Scientist: The target is a nitroreductase domain-containing protein from the Terrabacteria group.

Target sequence: MTRLTEEQLISLFHEPRTVSSFTEEPVTDEQLRRIQELTFYGPTAFNSQPLRITWVKSPEARERLVAHLADGNKAKTQAAPVTAILSADANWVEHADTFNPNAAGFIKGFYTTEELATPAAELSAHLQAGYFITAIRALGLDAGPMTGADFAGIKKEFFADNAEIPFLVVNLGHGEAPAYPRGARFSHDEVARSL

Starting binder: SEEDEKNKKILLKIAKKIGEKLLEVGLEGMPDVIKELLKELPKDSPNYDELKKLMEEFIKTGDRKVLMKVVSTLFSSSGDGEAFNNFQ

The two are predicted to dock like this:
Amino acid sequence: MTRLTEEQLISLFHEPRTVSSFTEEPVTDEQLRRIQELTFYGPTAFNSQPLRITWVKSPEARERLVAHLADGNKAKTQAAPVTAILSADANWVEHADTFNPNAAGFIKGFYTTEELATPAAELSAHLQAGYFITAIRALGLDAGPMTGADFAGIKKEFFADNAEIPFLVVNLGHGEAPAYPRGARFSHDEVARSL
Amino acid sequence: SEEDEKNKKILLKIAKKIGEKLLEVGLEGMPDVIKELLKELPKDSPNYDELKKLMEEFIKTGDRKVLMKVVSTLFSSSGDGEAFNNFQ
Repeated sequence: MTRLTEEQLISLFHEPRTVSSFTEEPVTDEQLRRIQELTFYGPTAFNSQPLRITWVKSPEARERLVAHLADGNKAKTQAAPVTAILSADANWVEHADTFNPNAAGFIKGFYTTEELATPAAELSAHLQAGYFITAIRALGLDAGPMTGADFAGIKKEFFADNAEIPFLVVNLGHGEAPAYPRGARFSHDEVARSL
Repeated sequence: SEEDEKNKKILLKIAKKIGEKLLEVGLEGMPDVIKELLKELPKDSPNYDELKKLMEEFIKTGDRKVLMKVVSTLFSSSGDGEAFNNFQ
């Protein structure tokens, strides 16, 4: 089976940039569904899939979200065509009969406290977030991920009645390339070793 | 072989029963459960010596991390390692 060509790898990993401005070209609901589908093929512990996606598209919801962002992230998010709030479902164990029927009894019996269940949800959901950004880019869209936000405020605003733990805000759409050059990347010998 | 497949099914049943009992009796009750399940472990099953060692360690310690290793080894020895693959 042929994997990606070098040109495709460059287009997926090297050429895309974090963007902060977007054209008027719309993002369709079909594209949003496809982003979710691609993302959820990424590996998760026990196949738990604890990532949850909240698509912020309406002007009312966008205004409520922007109020919780750091000042430098307000204008770009106000102007973005779609914004996602990414969260981890700390109640992921409740779905074990669906995602892992053979291990469901063990999962439910082992992950009985918040101290056990929450870190597992966050680990897998944070890994899924990398696939989320990659899926956006693979579909020819651009992403602007941000951590500059009051996530406690976002929790209270959008997730007060559930166990979702928000951790990332992502603007997405048809982006405009940054005017500044790409920052440096670490070389292999700076961040890797063989044992 | 037909005997290997029979033993793998027994290992899978033991792994599932551990989950059922863990829900029923909690971690503190599991040493007695594992002691009984060790008797059901086929001596000619895959990884018998490792499984026996891990089960005996759990019986002695009650350590939840050891129970995780018992269950992980049971699933992998049963040929259903996908159910317990750390990332799927």

Colleague: All structures and outcomes here are computed predictions, untested by experiment.

Scientist: What does L23K/M68D do to the binder?

Colleague: The modelled interface deteriorates sharply. Originally, Leu23 in helix 1 lies against target Gly105, Lys108 and Gly109, while Met68 in helix 4 meets target Phe106 and Phe110. The mutant cannot be placed reliably. Burying aspartate against aromatic rings is probably costly, though either mutation could be responsible.

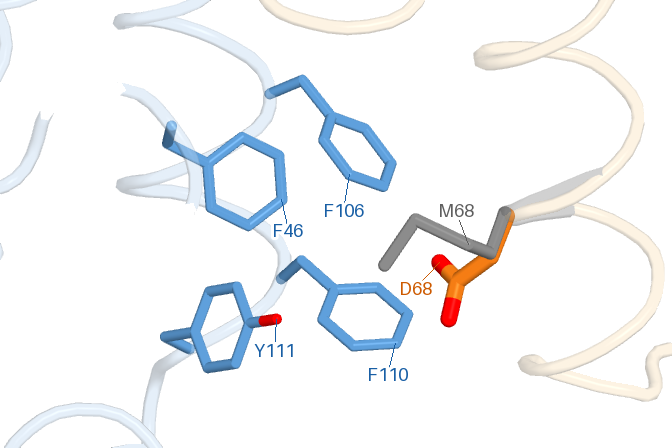
M68D overlaid on the earlier pose near target Phe46, Phe106, Phe110 and Tyr111, with the old side chain gray, the new one orange and target residues blue. Here and below, any dashes link polar atoms that lie close in one sampled model; the text counts only contacts that most of the models share.

Scientist: And A83Q, in the binder's C-terminal loop?

Colleague: Predicted affinity is about the same. Ala83 grazes target Phe46, whereas Gln83 makes a backbone hydrogen bond to target Asn100, with no evident benefit. The starting design remains the current lead.

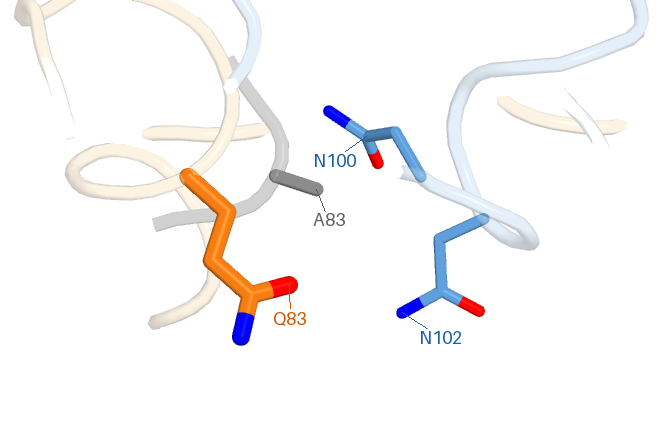
A83Q beside target Asn100 and Asn102.

Scientist: What about L22K/F87V?

Colleague: This mutant is predicted to bind far more weakly. In the current lead, Leu22 in helix 1 contacts target Phe106, Gly109 and Phe110, and the loop's Phe87 nestles among target Pro43, Thr44, Ala45, Leu123 and Leu127. No dependable complex emerges, perhaps because one greasy patch receives a charge while the other loses a large ring.

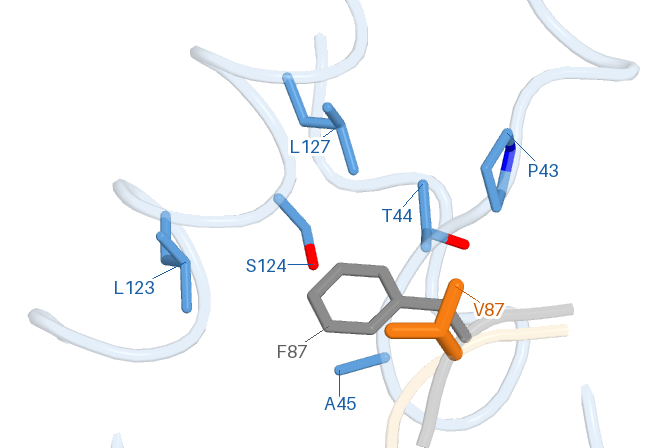
F87V among target Pro43, Thr44, Ala45, Leu123 and Leu127.

Scientist: How does R64Y/N86Y/F87N fare?

Colleague: It is expected to reduce affinity greatly. Arg64 in helix 4 had rested on target Phe110 and Leu116, and loop residue Asn86 had skimmed target Thr44 to Phe46. The new contacts are uncertain. Polar asparagine seems poorly suited to Phe87's hydrophobic site, but its effect isn't isolated.

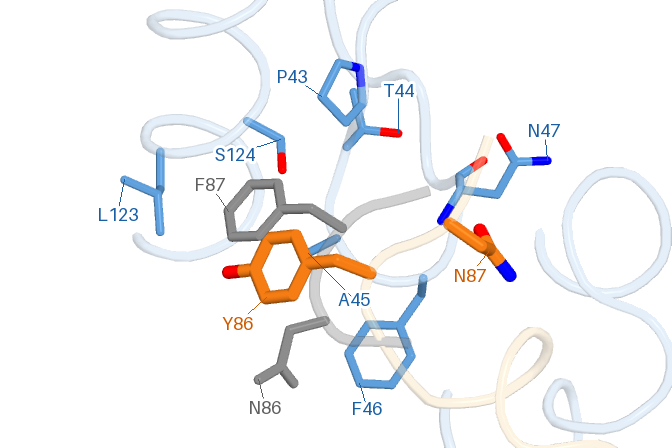
F87N/N86Y overlaid on the earlier pose, near target Pro43 to Asn47 and Leu123.

Scientist: What happens with F75A in helix 4?

Colleague: Expected affinity hardly moves. Alanine gives up the ring's contacts with target Asn102 and Ala103. Binder Lys16 also loses its hydrogen bond to target Asn102, and binder Phe84 its contact with target Phe46. A new backbone hydrogen bond between binder Asn86 and target Phe46 may compensate. The current lead keeps Phe75.

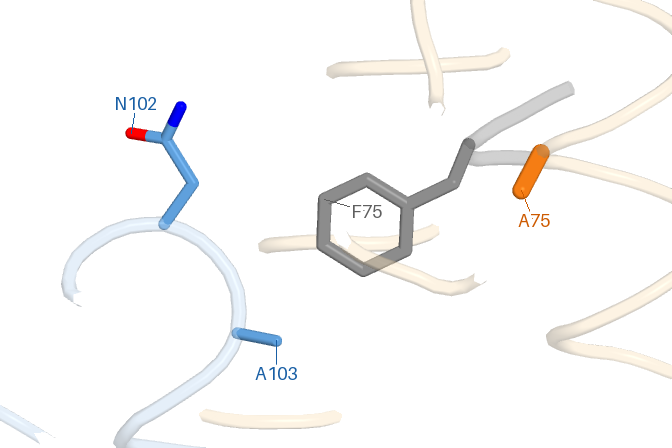
F75A beside target Asn102 and Ala103.

Scientist: And N86D/Q88Y, at the binder's tail?

Colleague: The modelled interface holds level, so neither mutation is kept. Asp86 stays peripheral. Tyr88 preserves the backbone hydrogen bond with target Thr44 and contact with Asn47, adding packing against target Phe46 and a hydrogen bond to Asn100. Those additions bring no apparent advantage.

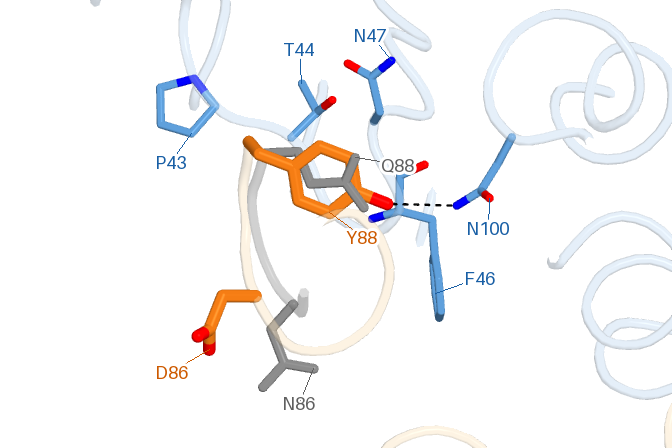
Q88Y/N86D with target Thr44, Phe46, Asn47 and Asn100.

Scientist: What comes of L67W/N85L/N86T?

Colleague: It is expected to be a much weaker binder. The original residues make only glancing contact: Leu67 in helix 4 with target Phe106, and both loop asparagines around target Phe46. The mutant's position is unresolved, and such light contacts don't explain the loss.

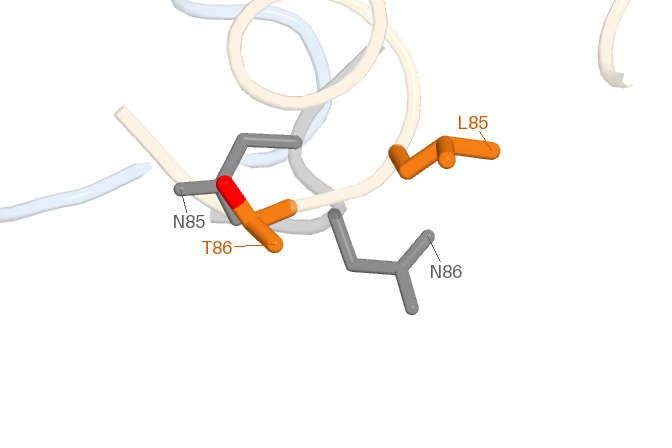
N86T/N85L, with no target residue near enough to draw.

Scientist: How about G19Q/L22M/L67Y?

Colleague: Predicted binding is far weaker. Gly19 in helix 1 sits just against target Gly105 and Phe106, and binder Leu22 and Leu67 border that same ring. Larger side chains might crowd this close approach, but there is no trustworthy arrangement to confirm it.

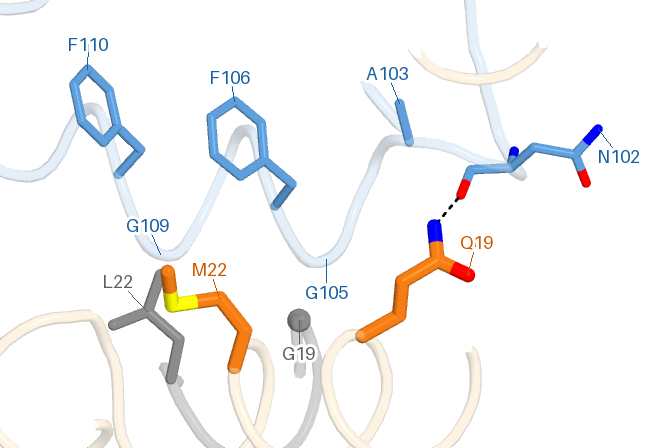
L22M/G19Q facing target Gly105, Phe106, Gly109 and Phe110.

Scientist: And L22F/D80N/F87A?

Colleague: The modelled interface deteriorates, leaving the binder's placement uncertain. Loop residue Asp80 had only brushed target Asn102, so likelier causes are the extra bulk at binder position 22 and the missing ring at 87. The starting design is still the current lead.

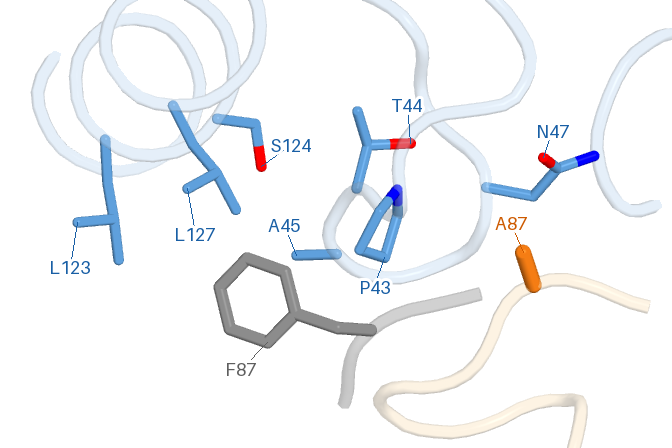
F87A overlaid on the earlier pose, among target Pro43, Thr44, Ala45, Leu123 and Leu127.

Scientist: What does N86S/F87Y do?

Colleague: This mutant is predicted to bind more tightly and becomes the current lead. Ser86 remains marginal, while Tyr87 keeps a ring against target Pro43, Thr44, Ala45 and Leu127 but loses Leu123. Binder Gln88 gains a further backbone hydrogen bond to target Thr44. The tail may sit better, though neither mutation can be credited alone.

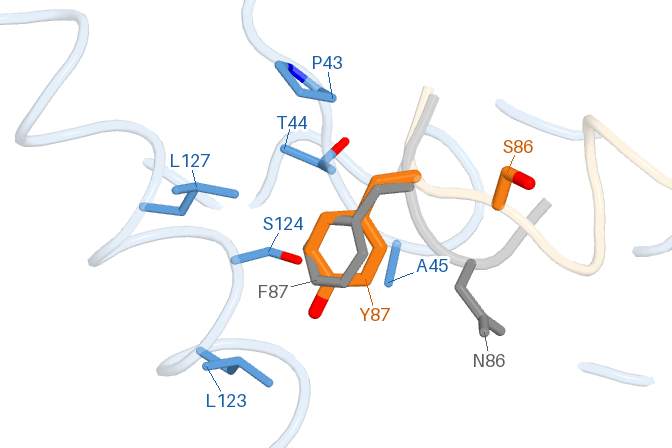
F87Y/N86S near target Pro43, Thr44, Ala45, Leu123 and Leu127.

Scientist: From there, what about E20D/M68F/Y87F?

Colleague: Together they are expected to enhance affinity, and this becomes the current lead. In helix 1, Asp20 grazes target Gly105, where Glu20 had no lasting contact. Phe68 reaches target Phe46 as well as Phe106 and Phe110, and the restored Phe87 regains target Leu123. Fuller hydrophobic packing is a plausible reason.

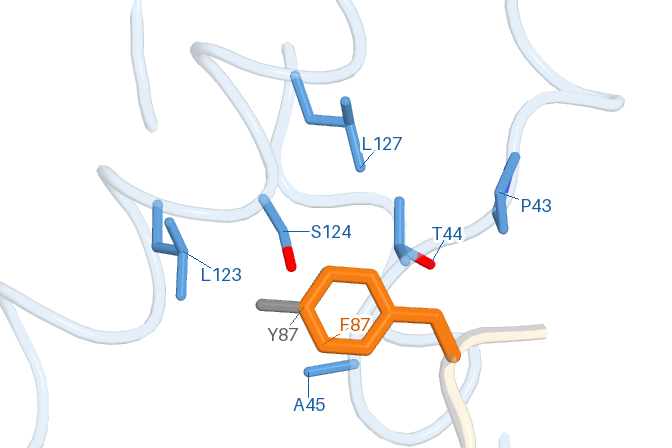
Y87F among target Pro43, Thr44, Ala45, Leu123 and Leu127.

Scientist: What does L22F do by itself?

Colleague: The mutant is predicted to bind more weakly, so Leu22 stays. Phenylalanine meets the same target residues, Phe106, Gly109 and Phe110. Binder Leu67 now leans on target Phe106, but binder Leu23 loses target Gly109, suggesting that the ring shifts the fit between the helices.

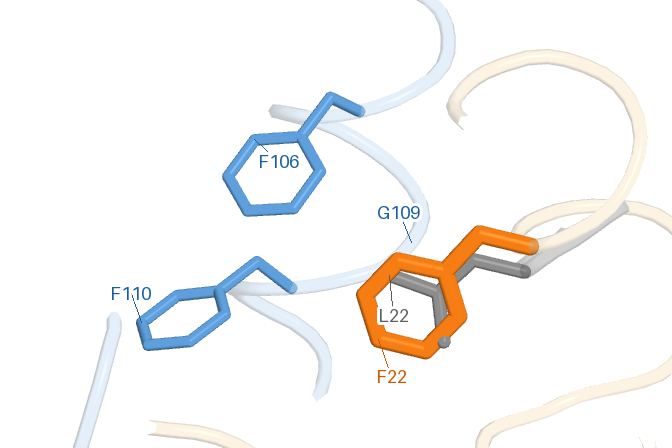
L22F against target Phe106, Gly109 and Phe110.

Scientist: And F68M/F87M?

Colleague: The modelled interface deteriorates badly, and both rings stay in the current lead. Met68 still touches target Phe46, Phe106 and Phe110, Met87 loses only target Leu123, and binder Arg64 gains a hydrogen bond to the target's Phe110 backbone. Binder Tyr87 also lacked that leucine contact, so the contacts explain little. Rigid rings may fill these sites better than flexible methionine.

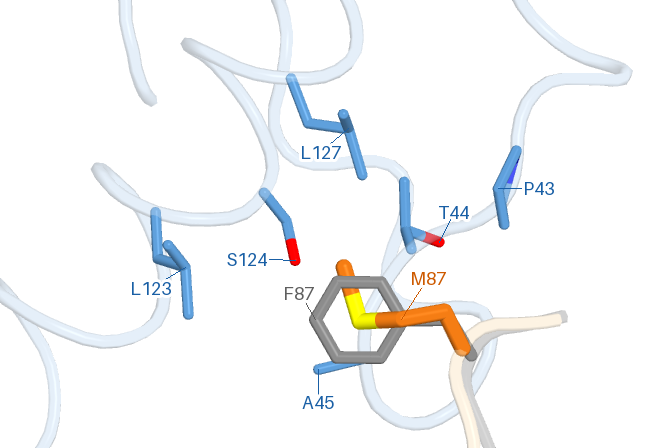
F87M near target Pro43, Thr44, Ala45, Leu123 and Leu127.

Scientist: How does L23A fare?

Colleague: Predicted affinity is essentially unchanged, and the mutation is not kept. Leu23 lies against target Lys108 and Gly109, whereas alanine only skims target Gly105 and Gly109. The longer side chain apparently contributes little.

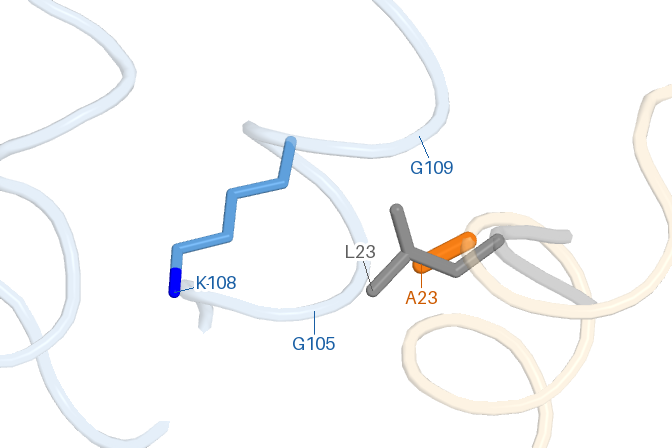
L23A beside target Gly105, Lys108 and Gly109.

Scientist: What about K16V, in helix 1?

Colleague: This mutant is expected to be a stronger binder and becomes the current lead. Valine still rests against target Asn102 but gives up lysine's hydrogen bond to it. A compact, uncharged side chain may cost less to hold in place there.

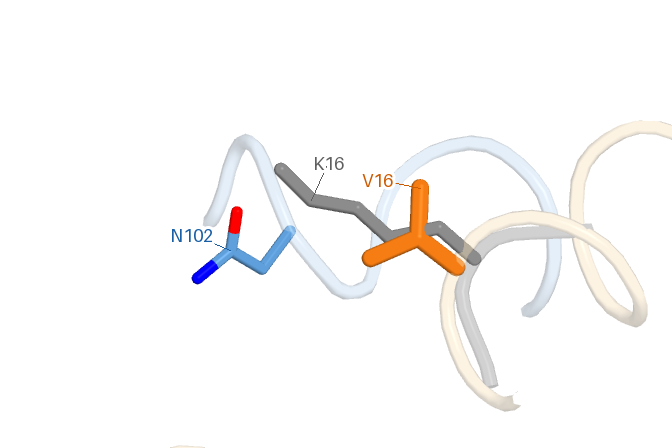
K16V beside target Asn102.

Scientist: And L22Y/F75R/F84H?

Colleague: These are expected to reduce affinity severely. In the current lead, loop residue Phe84 contacts target Phe46, Ala103 and Phe106, while binder Leu22 and Phe75 lie along the target helix spanning Asn102 to Phe110. The mutant has no reliable placement. Added polarity may suit this largely nonpolar surface poorly, though the mutations can't be separated.

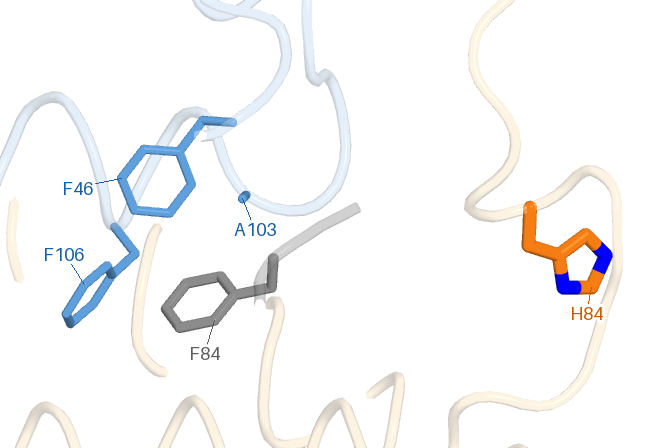
F84H overlaid on the earlier pose, near target Phe46, Ala103 and Phe106.

Scientist: Which design is best overall?

Colleague: The one carrying K16V/E20D/M68F/N86S. Its interface is modelled confidently, and it is predicted to bind far more tightly than the starting design.

Final binder: SEEDEKNKKILLKIAVKIGDKLLEVGLEGMPDVIKELLKELPKDSPNYDELKKLMEEFIKTGDRKVLFKVVSTLFSSSGDGEAFNSFQ

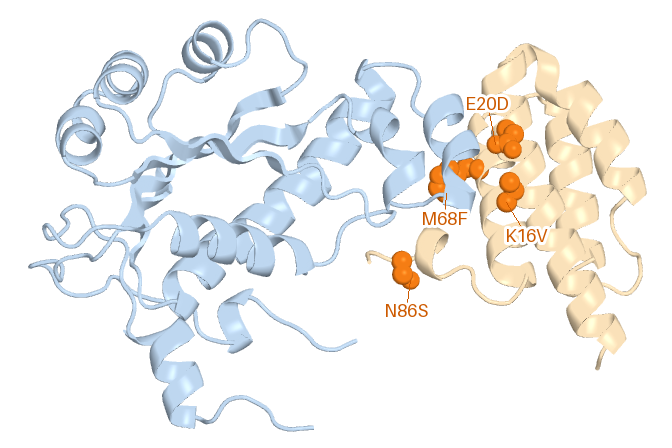
The final complex, with the target pale blue, the binder pale orange and the side chains of K16V/E20D/M68F/N86S as orange spheres.

Scientist: So what does this target want from a binder?

Colleague: The predictions favor hydrophobic cover of two patches. Around target Phe46, Phe106 and Phe110, the binder supplies aromatic Phe68 and Phe84 alongside aliphatic Leu22 and Val71. At target Pro43 to Ala45, Leu123 and Leu127, the preference is for an aromatic residue at binder position 87, with the backbone of 88 hydrogen-bonded to target Thr44. On the binder, valine is favored over lysine at 16 and leucine over phenylalanine at 22, while 23 and 75 each tolerate alanine.

They argue against putting charge into those patches or removing the ring at 87, although that evidence comes from combined mutations. Extra hydrogen bonds around the edge do not by themselves assure tighter predicted binding.